# Side-chain swaps in a nanobody against a Myb/SANT-like protein

The target is myb/SANT-like DNA-binding domain-containing protein 1 from Tephritidae.

Target sequence: MDAGKEKRKKRSQWHKEEVDLLLDLWEEKLPQLRGCKRNSHVYADMAVEMATRGFVFSANEIQVKIHNLTNKYRDEKKIVGPSGGTPSAWGHYNKVHQILGATSPLTWKQ

Starting nanobody, numbered sequentially along the chain: EVQLVESGGGLVQAGGSLRLSCVASGINIGNNQLAWYRQPPGNERDWVATIYDSRTYYADSVKGRFTVSRDNAKNTLYLQMNSLEPEDTATYYCWDRDNNIWGQGTLVTVSS

Backbone model:
């Protein structure tokens, strides 16, 4: 939550079920996100798929949420450390790690 | 106290119609993202329809047969169900996404 500032562009809070679906779609779409020069259509496709489950978000809201999840993961990874000494208390850590920490992260293009 | 209360369910013959109502109290539904879900007997809850601002969205299985709407003066969300099929048999729930409040459900039974 954007604390300490005016509430000019307060976003709706994402519910657990919405984040869960987004993470599944993110994992599914990851090759497209990494392989495309322009990927705005991928976020639009994700927004359409979310809406078919009753979760209406714009493509921009999807993109911003993924950015925020990526940042949260990077911060949590610093706390967890390379050896994994302290498990993360963030409930989405393992799933986001599965997405961003995949063993074959290469982006392919022509 | 914030509540959503569904009504209008019942037994109906295949091909018939029903209108479900979801009356909100304790909140103004305004332009909130509101949805209908249904839970068939023994199955998980499935999405049916959503209204957000002036836009409506429908599951493929109900497109053309169901219409979601709201009446802000009555603080009520509606689901008009036409051409009902036995597969539409379920408990129907309304959901105010913005407040994360669910109703208690209303049972719809469609007999063949």
């Amino acid at each position: 939550m954007d604390a300490g500032k005016e509430k000019r562009k307060k976003r709706s809070q994402w519910h657990k079920e919405e984040v869960d679906l987004l993470l599944d779609l993110w994992e599914e779409k990851l090759p497209q996100l990494r392989g495309c020069k322009r990927n705005s259509h991928v976020y639009a496709d994700m927004a359409v798929e979310m809406a078919t489950r009753g979760f209406v978000f714009s493509a921009n809201e999807i993109q911003v949420k993924i950015h925020n999840l990526t940042n949260k993961y990077r911060d949590e990874k610093k706390i967890v450390g390379p050896s994994g000494g302290t498990p993360s208390a963030w409930g989405h850590y393992n799933k986001v790690h599965q997405i961003l920490g995949a063993t074959s992260p290469l982006t392919w293009k022509q | 106290e914030v509540q959503l209360v569904e009504s209008g369910g019942g037994l109906v013959q295949a091909g018939g119609s029903l209108r479900l109502s979801c009356v909100a109290s304790g909140i103004n539904i305004g332009n909130n993202q509101l949805a209908w879900y249904r839970q068939p007997p023994g199955n998980e809850r499935d999405w049916v329809a959503t209204i957000y601002d002036s836009r409506t969205y429908y599951a493929d299985s109900v497109k053309g047969r169901f219409t979601v709407s709201r009446d802000n003066a009555k603080n009520t969300l509606y689901l008009q169900m036409n051409s009902l099929e036995p597969e539409d048999t379920a408990t129907y729930y309304c959901w105010d996404r913005d407040n994360n409040i669910w109703g208690q459900g209303t049972l719809v039974t469609v007999s063949s």

All structures and outcomes here are model predictions, untested by experiment.

Step 1. The binder receives S54D/R55T/Y57V/N100D. In CDR2, S54 and R55 have no steady partner and Y57 rests on target A51 and V56; in CDR3, N100 lies against target H15. Computed binding goes up, making this the running best. V57 grazes the tyrosine's former partners, T55 brushes target V56, D100 keeps the histidine contact and D54 stays free. The added negative charge may suit the target's basic N-terminal stretch, but no swap is isolated here.

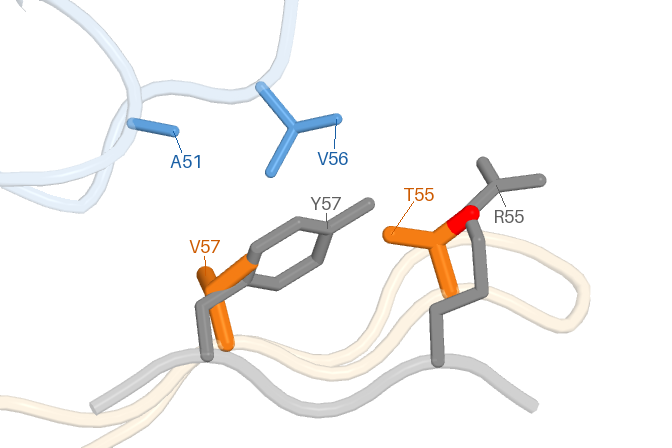
Binder Y57V/R55T beside target A51 and V56, with old side chains gray, new ones orange and target residues blue. Here and below, any dashes link polar atoms that lie close in one sampled model; the text counts only contacts that most of the models share.

Step 2. R97M replaces a CDR3 arginine that forms a salt bridge with target E18, hydrogen-bonds to the target Q13 backbone and sits near positively charged target R11. It also leans on target H15, bonding to it through its own backbone. The variant scores far below the running best. No reliable binding pose emerges, plausibly because methionine has neither the charge nor the side-chain hydrogen-bond donors of arginine.

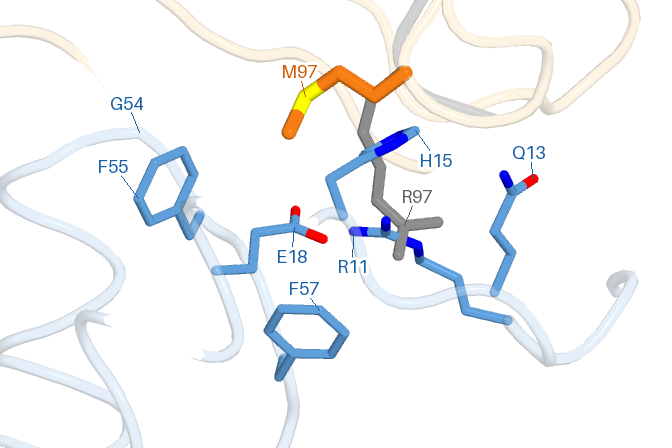
Binder R97M among target residues including Q13, H15 and E18.

Step 3. T50N alters a CDR2 threonine that hydrogen-bonds to the target G54 backbone and touches target V56. The swap is predicted to be damaging and is dropped. N50 keeps both contacts, and binder Y37 gains a hydrogen bond to the target R53 backbone, but binder Q33 and Y52 lose their packing against target V56. The longer side chain may shift its neighbours' fit.

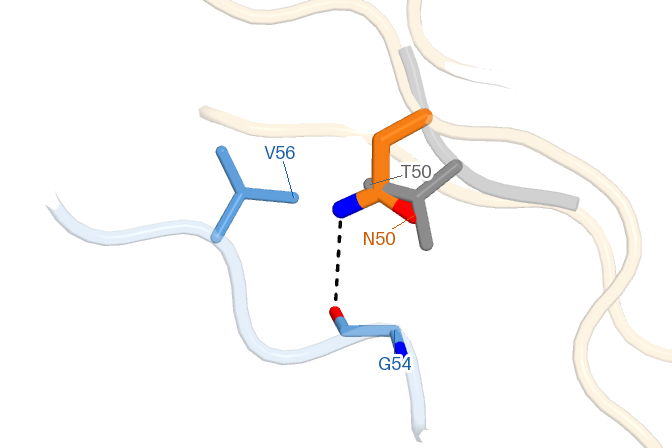
Binder T50N with target G54 and V56.

Step 4. N31Y/Q33S/T55Y/N99Q spans all three binder CDRs. Q33, in CDR1, nestles against target V56 and hydrogen-bonds to its backbone, T55 skims the same valine, and N31 and N99 have no steady contact. Computed binding goes down sharply. The complex can no longer be placed with confidence. Serine may be too short to make the glutamine's bond, although any of the swaps could contribute.

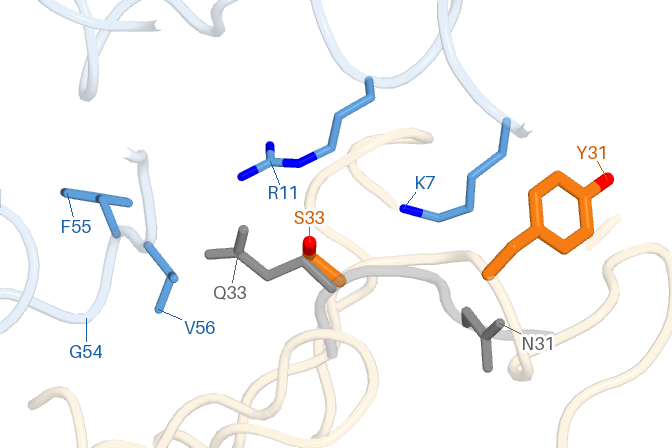
Binder Q33S/N31Y near target K7, R11 and G54 to V56.

Step 5. D53E lengthens an acidic CDR2 residue that has no lasting contact with the target. The result is superior by the score and becomes the running best. E53 just reaches target K9, and binder D98 gains a salt bridge to target R11. The extra methylene probably brings the negative charge closer to this basic loop.

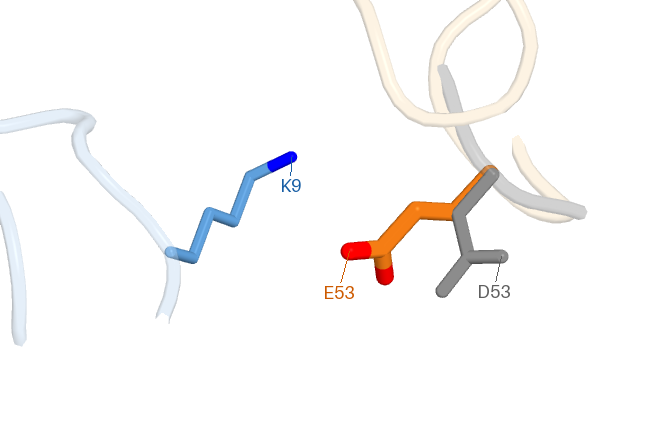
Binder D53E with target K9.

Step 6. T50A removes the hydroxyl from the binder threonine that now sits against target G54 and bonds to its backbone. This is predicted to be severely damaging. A50 only grazes target G54 and V56, without the hydrogen bond, and binder Y52 loses its own hydrogen bond to target R11. The threonine seems to help seat the wider CDR2 region.

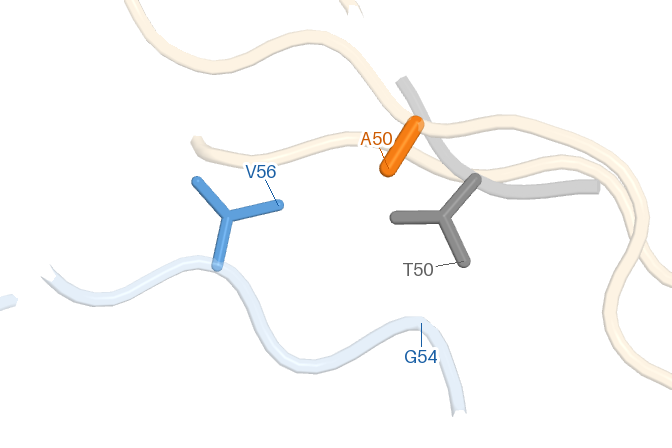
Binder T50A beside target G54 and V56.

Step 7. N31G/T55R/V57Y/D100N puts glycine in CDR1 and restores three starting residues. Beforehand, the backbone of binder N31 hydrogen-bonds to target K9, T55 brushes target V56, V57 skims target A51, G54 and V56, and D100 rests on target H15. The combination scores below the running best. Y57 meets target V56 and N100 retains the histidine, but G31 and R55 have no steady partners. Binder T50 loses its bond to target G54, and binder D98 its salt bridge to target R11. A less negative binder or a looser CDR1 could be responsible.

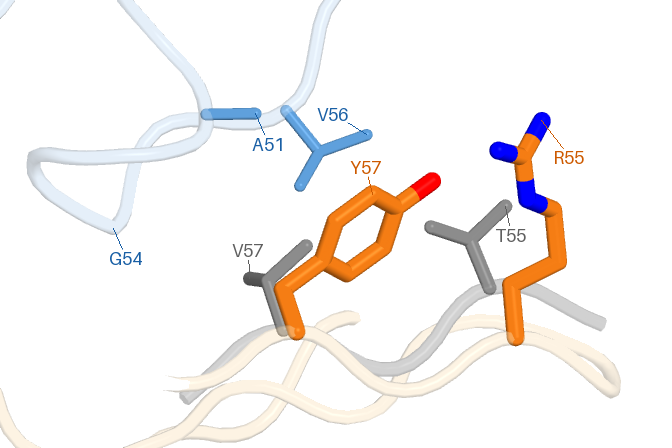
Binder V57Y/T55R with target A51, G54 and V56.

Step 8. N32D adds a negative charge at a CDR1 position with no steady target contact. The swap is predicted to be advantageous and joins the running best. D32 has no direct partner either, but binder R97 gains a hydrogen bond to the backbone of target R11, and binder D98 now packs against that target residue. Longer-range attraction to the basic loop is a reasonable guess.

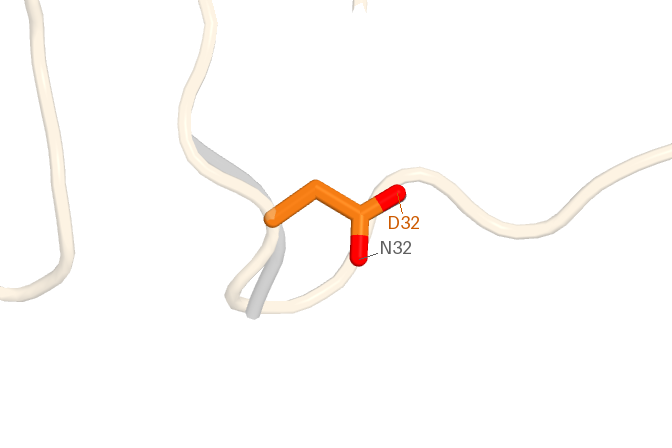
Binder N32D, with no target residue close enough to be drawn.

Step 9. Q33H puts an imidazole ring where the binder's glutamine touches target V56 and bonds to its backbone. The variant is far inferior by the score. Its placement on the target is uncertain. Histidine can form hydrogen bonds, but its rigid ring probably cannot reproduce the reach and angle of the amide.

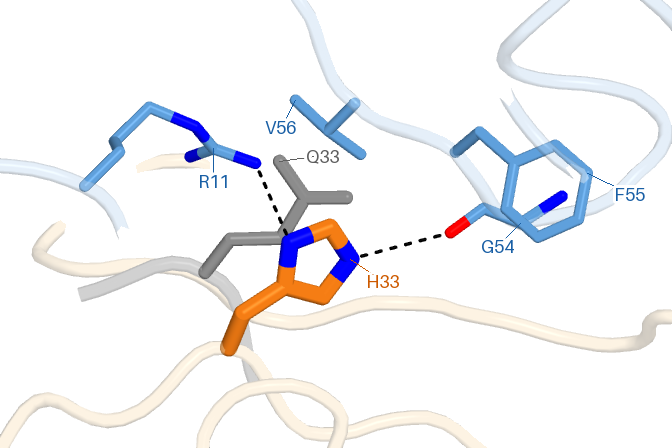
Binder Q33H with target R11, G54, F55 and V56.

Step 10. Q33Y tries a larger aromatic side chain in place of the same glutamine, the hydrogen-bond partner of target V56. Computed binding falls steeply. No dependable pose is found. Tyrosine may be too bulky here, with its hydroxyl too far out to meet the target backbone.

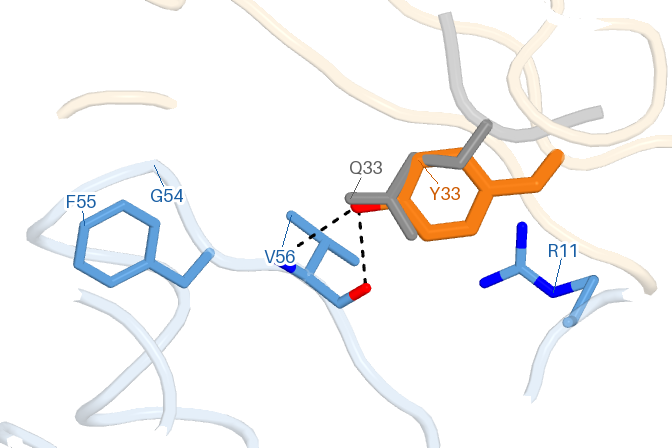
Binder Q33Y near target R11, G54, F55 and V56.

Step 11. Q33V/W95E/D98K/D100L changes that partner of target V56 along with three CDR3 residues: W95 and D100, which lie against target H15, and D98, which lies against target R11. The design scores far below the running best. The model settles on no convincing complex. Losing the amide, removing the tryptophan's broad surface and placing lysine near an arginine are all plausible causes that this step cannot separate.

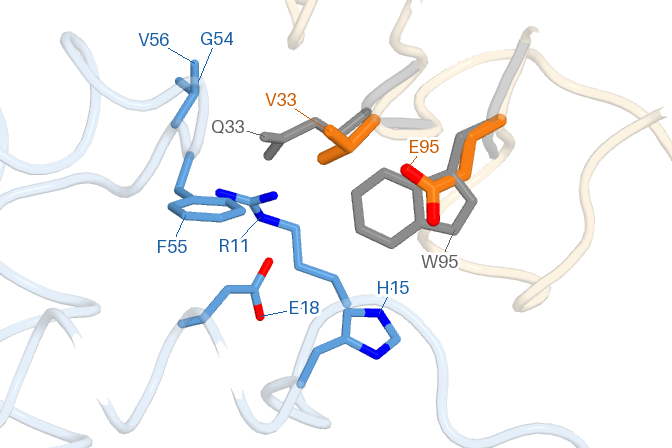
Binder Q33V/W95E among target residues including H15, E18, F55 and V56.

Step 12. V57Y alone returns tyrosine to the CDR2 site where valine lightly touches target A51, G54 and V56. Computed binding goes down, so valine stays. Y57 sits more fully against target A51 and V56, but binder T55 loses its packing on target V56. The ring may displace its neighbour, which suggests that the smaller residue contributed to the gain in step 1.

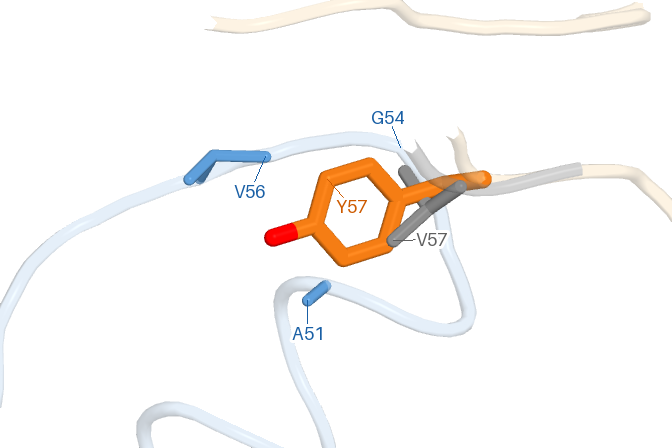
Binder V57Y beside target A51, G54 and V56.

Step 13. R97K keeps the positive charge of the CDR3 arginine, which now bonds to the backbones of target R11 and Q13, contacts target H15 and F57, and pairs with target E18. The swap is predicted to be highly damaging. The lysine variant has no trustworthy pose. Together with step 2, this suggests that charge alone is insufficient and that the site needs arginine's flat guanidinium group, which donates hydrogen bonds in several directions.

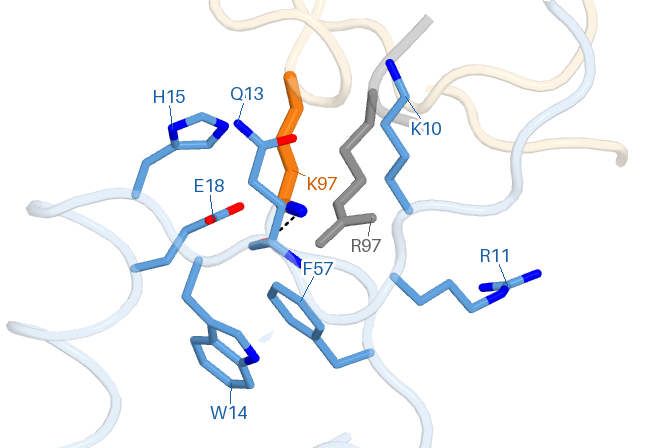
Binder R97K among target residues including R11, Q13, H15, E18 and F57.

Step 14. Y52K replaces a CDR2 tyrosine that rests on target R11 and V56 and hydrogen-bonds to the former. The result is markedly inferior by the score. K52 still touches target V56 and forms a salt bridge with target E61, but its contacts with target R11 are gone, and binder T55 loses its packing on target V56. The new ion pair apparently cannot make up for the lost ring and hydroxyl.

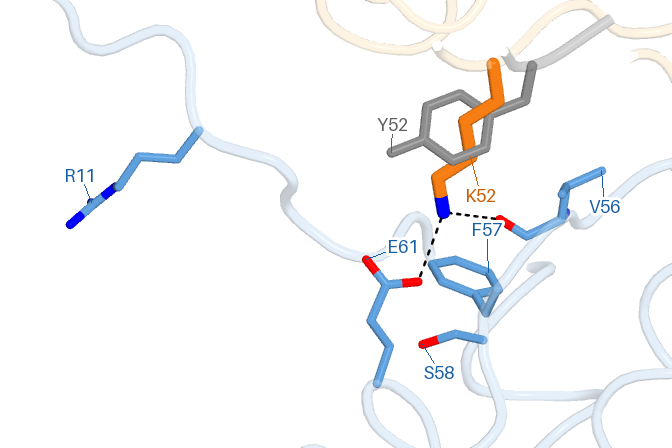
Binder Y52K with target R11, V56, F57, S58 and E61.

Step 15. T50Y introduces a large ring where the binder's threonine fits against target G54 and bonds to its backbone. Computed binding drops a long way. The binding arrangement becomes uncertain, most likely because such a close approach to the target backbone leaves no room for tyrosine.

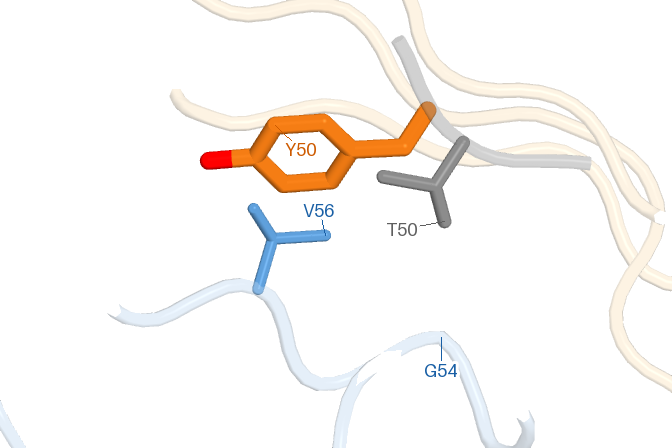
Binder T50Y next to target G54 and V56.

Step 16. T50S/Y52E/N99Q/D100N alters CDR2 and CDR3. Binder T50 bonds to target G54, Y52 engages target R11 and V56, N99 grazes target K10, and D100 leans on target H15. This variant scores far below the running best. It yields no credible pose. Losing the tyrosine is a likely contributor, given step 14, but the individual effects remain unknown.

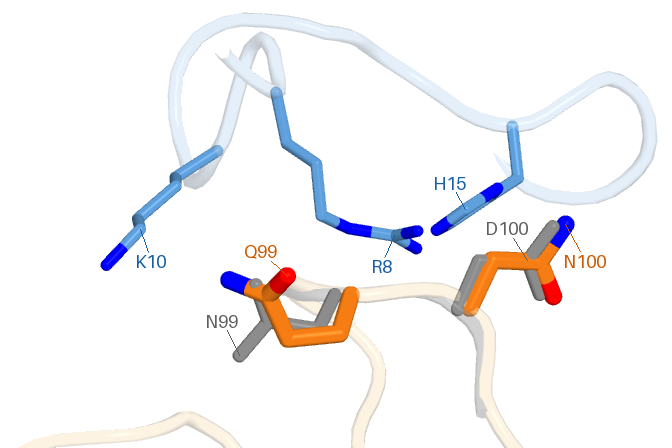
Binder D100N/N99Q with target R8, K10 and H15.

The best design overall comes from step 8 and carries N32D/D53E/S54D/R55T/Y57V/N100D. It scores far above the starting nanobody, and its interface is predicted with confidence.

Final sequence: EVQLVESGGGLVQAGGSLRLSCVASGINIGNDQLAWYRQPPGNERDWVATIYEDTTVYADSVKGRFTVSRDNAKNTLYLQMNSLEPEDTATYYCWDRDNDIWGQGTLVTVSS

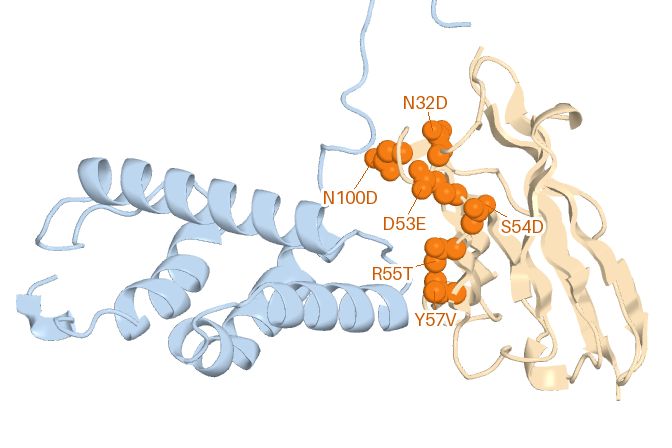
The whole final complex, with the target pale blue, the binder pale orange and side chains that differ from the start shown as orange spheres.

The predictions favor a binder that meets the target's loop backbones with closely fitted polar side chains. That means glutamine at binder position 33 for target V56, threonine at 50 for target G54, and arginine at 97 for target R11 and Q13, with a salt bridge to target E18. Aromatic residues complete the interface: binder Y52 spans target R11 and V56, W95 lies on target H15, and framework W47 covers target T52 to G54, although neither tryptophan is tested alone.

Around this core, the predictions favor acidic residues at binder positions 32 and 53, probably to complement the target's basic loop, and valine over tyrosine at 57. Binder D54, T55 and D100 have support only from combined swaps. The changes to avoid are rings at 33, shrinking or enlarging T50, lysine at 52 and even a charge-preserving replacement of R97. In these models, a newly gained contact can leave a design worse off when neighbouring residues lose theirs.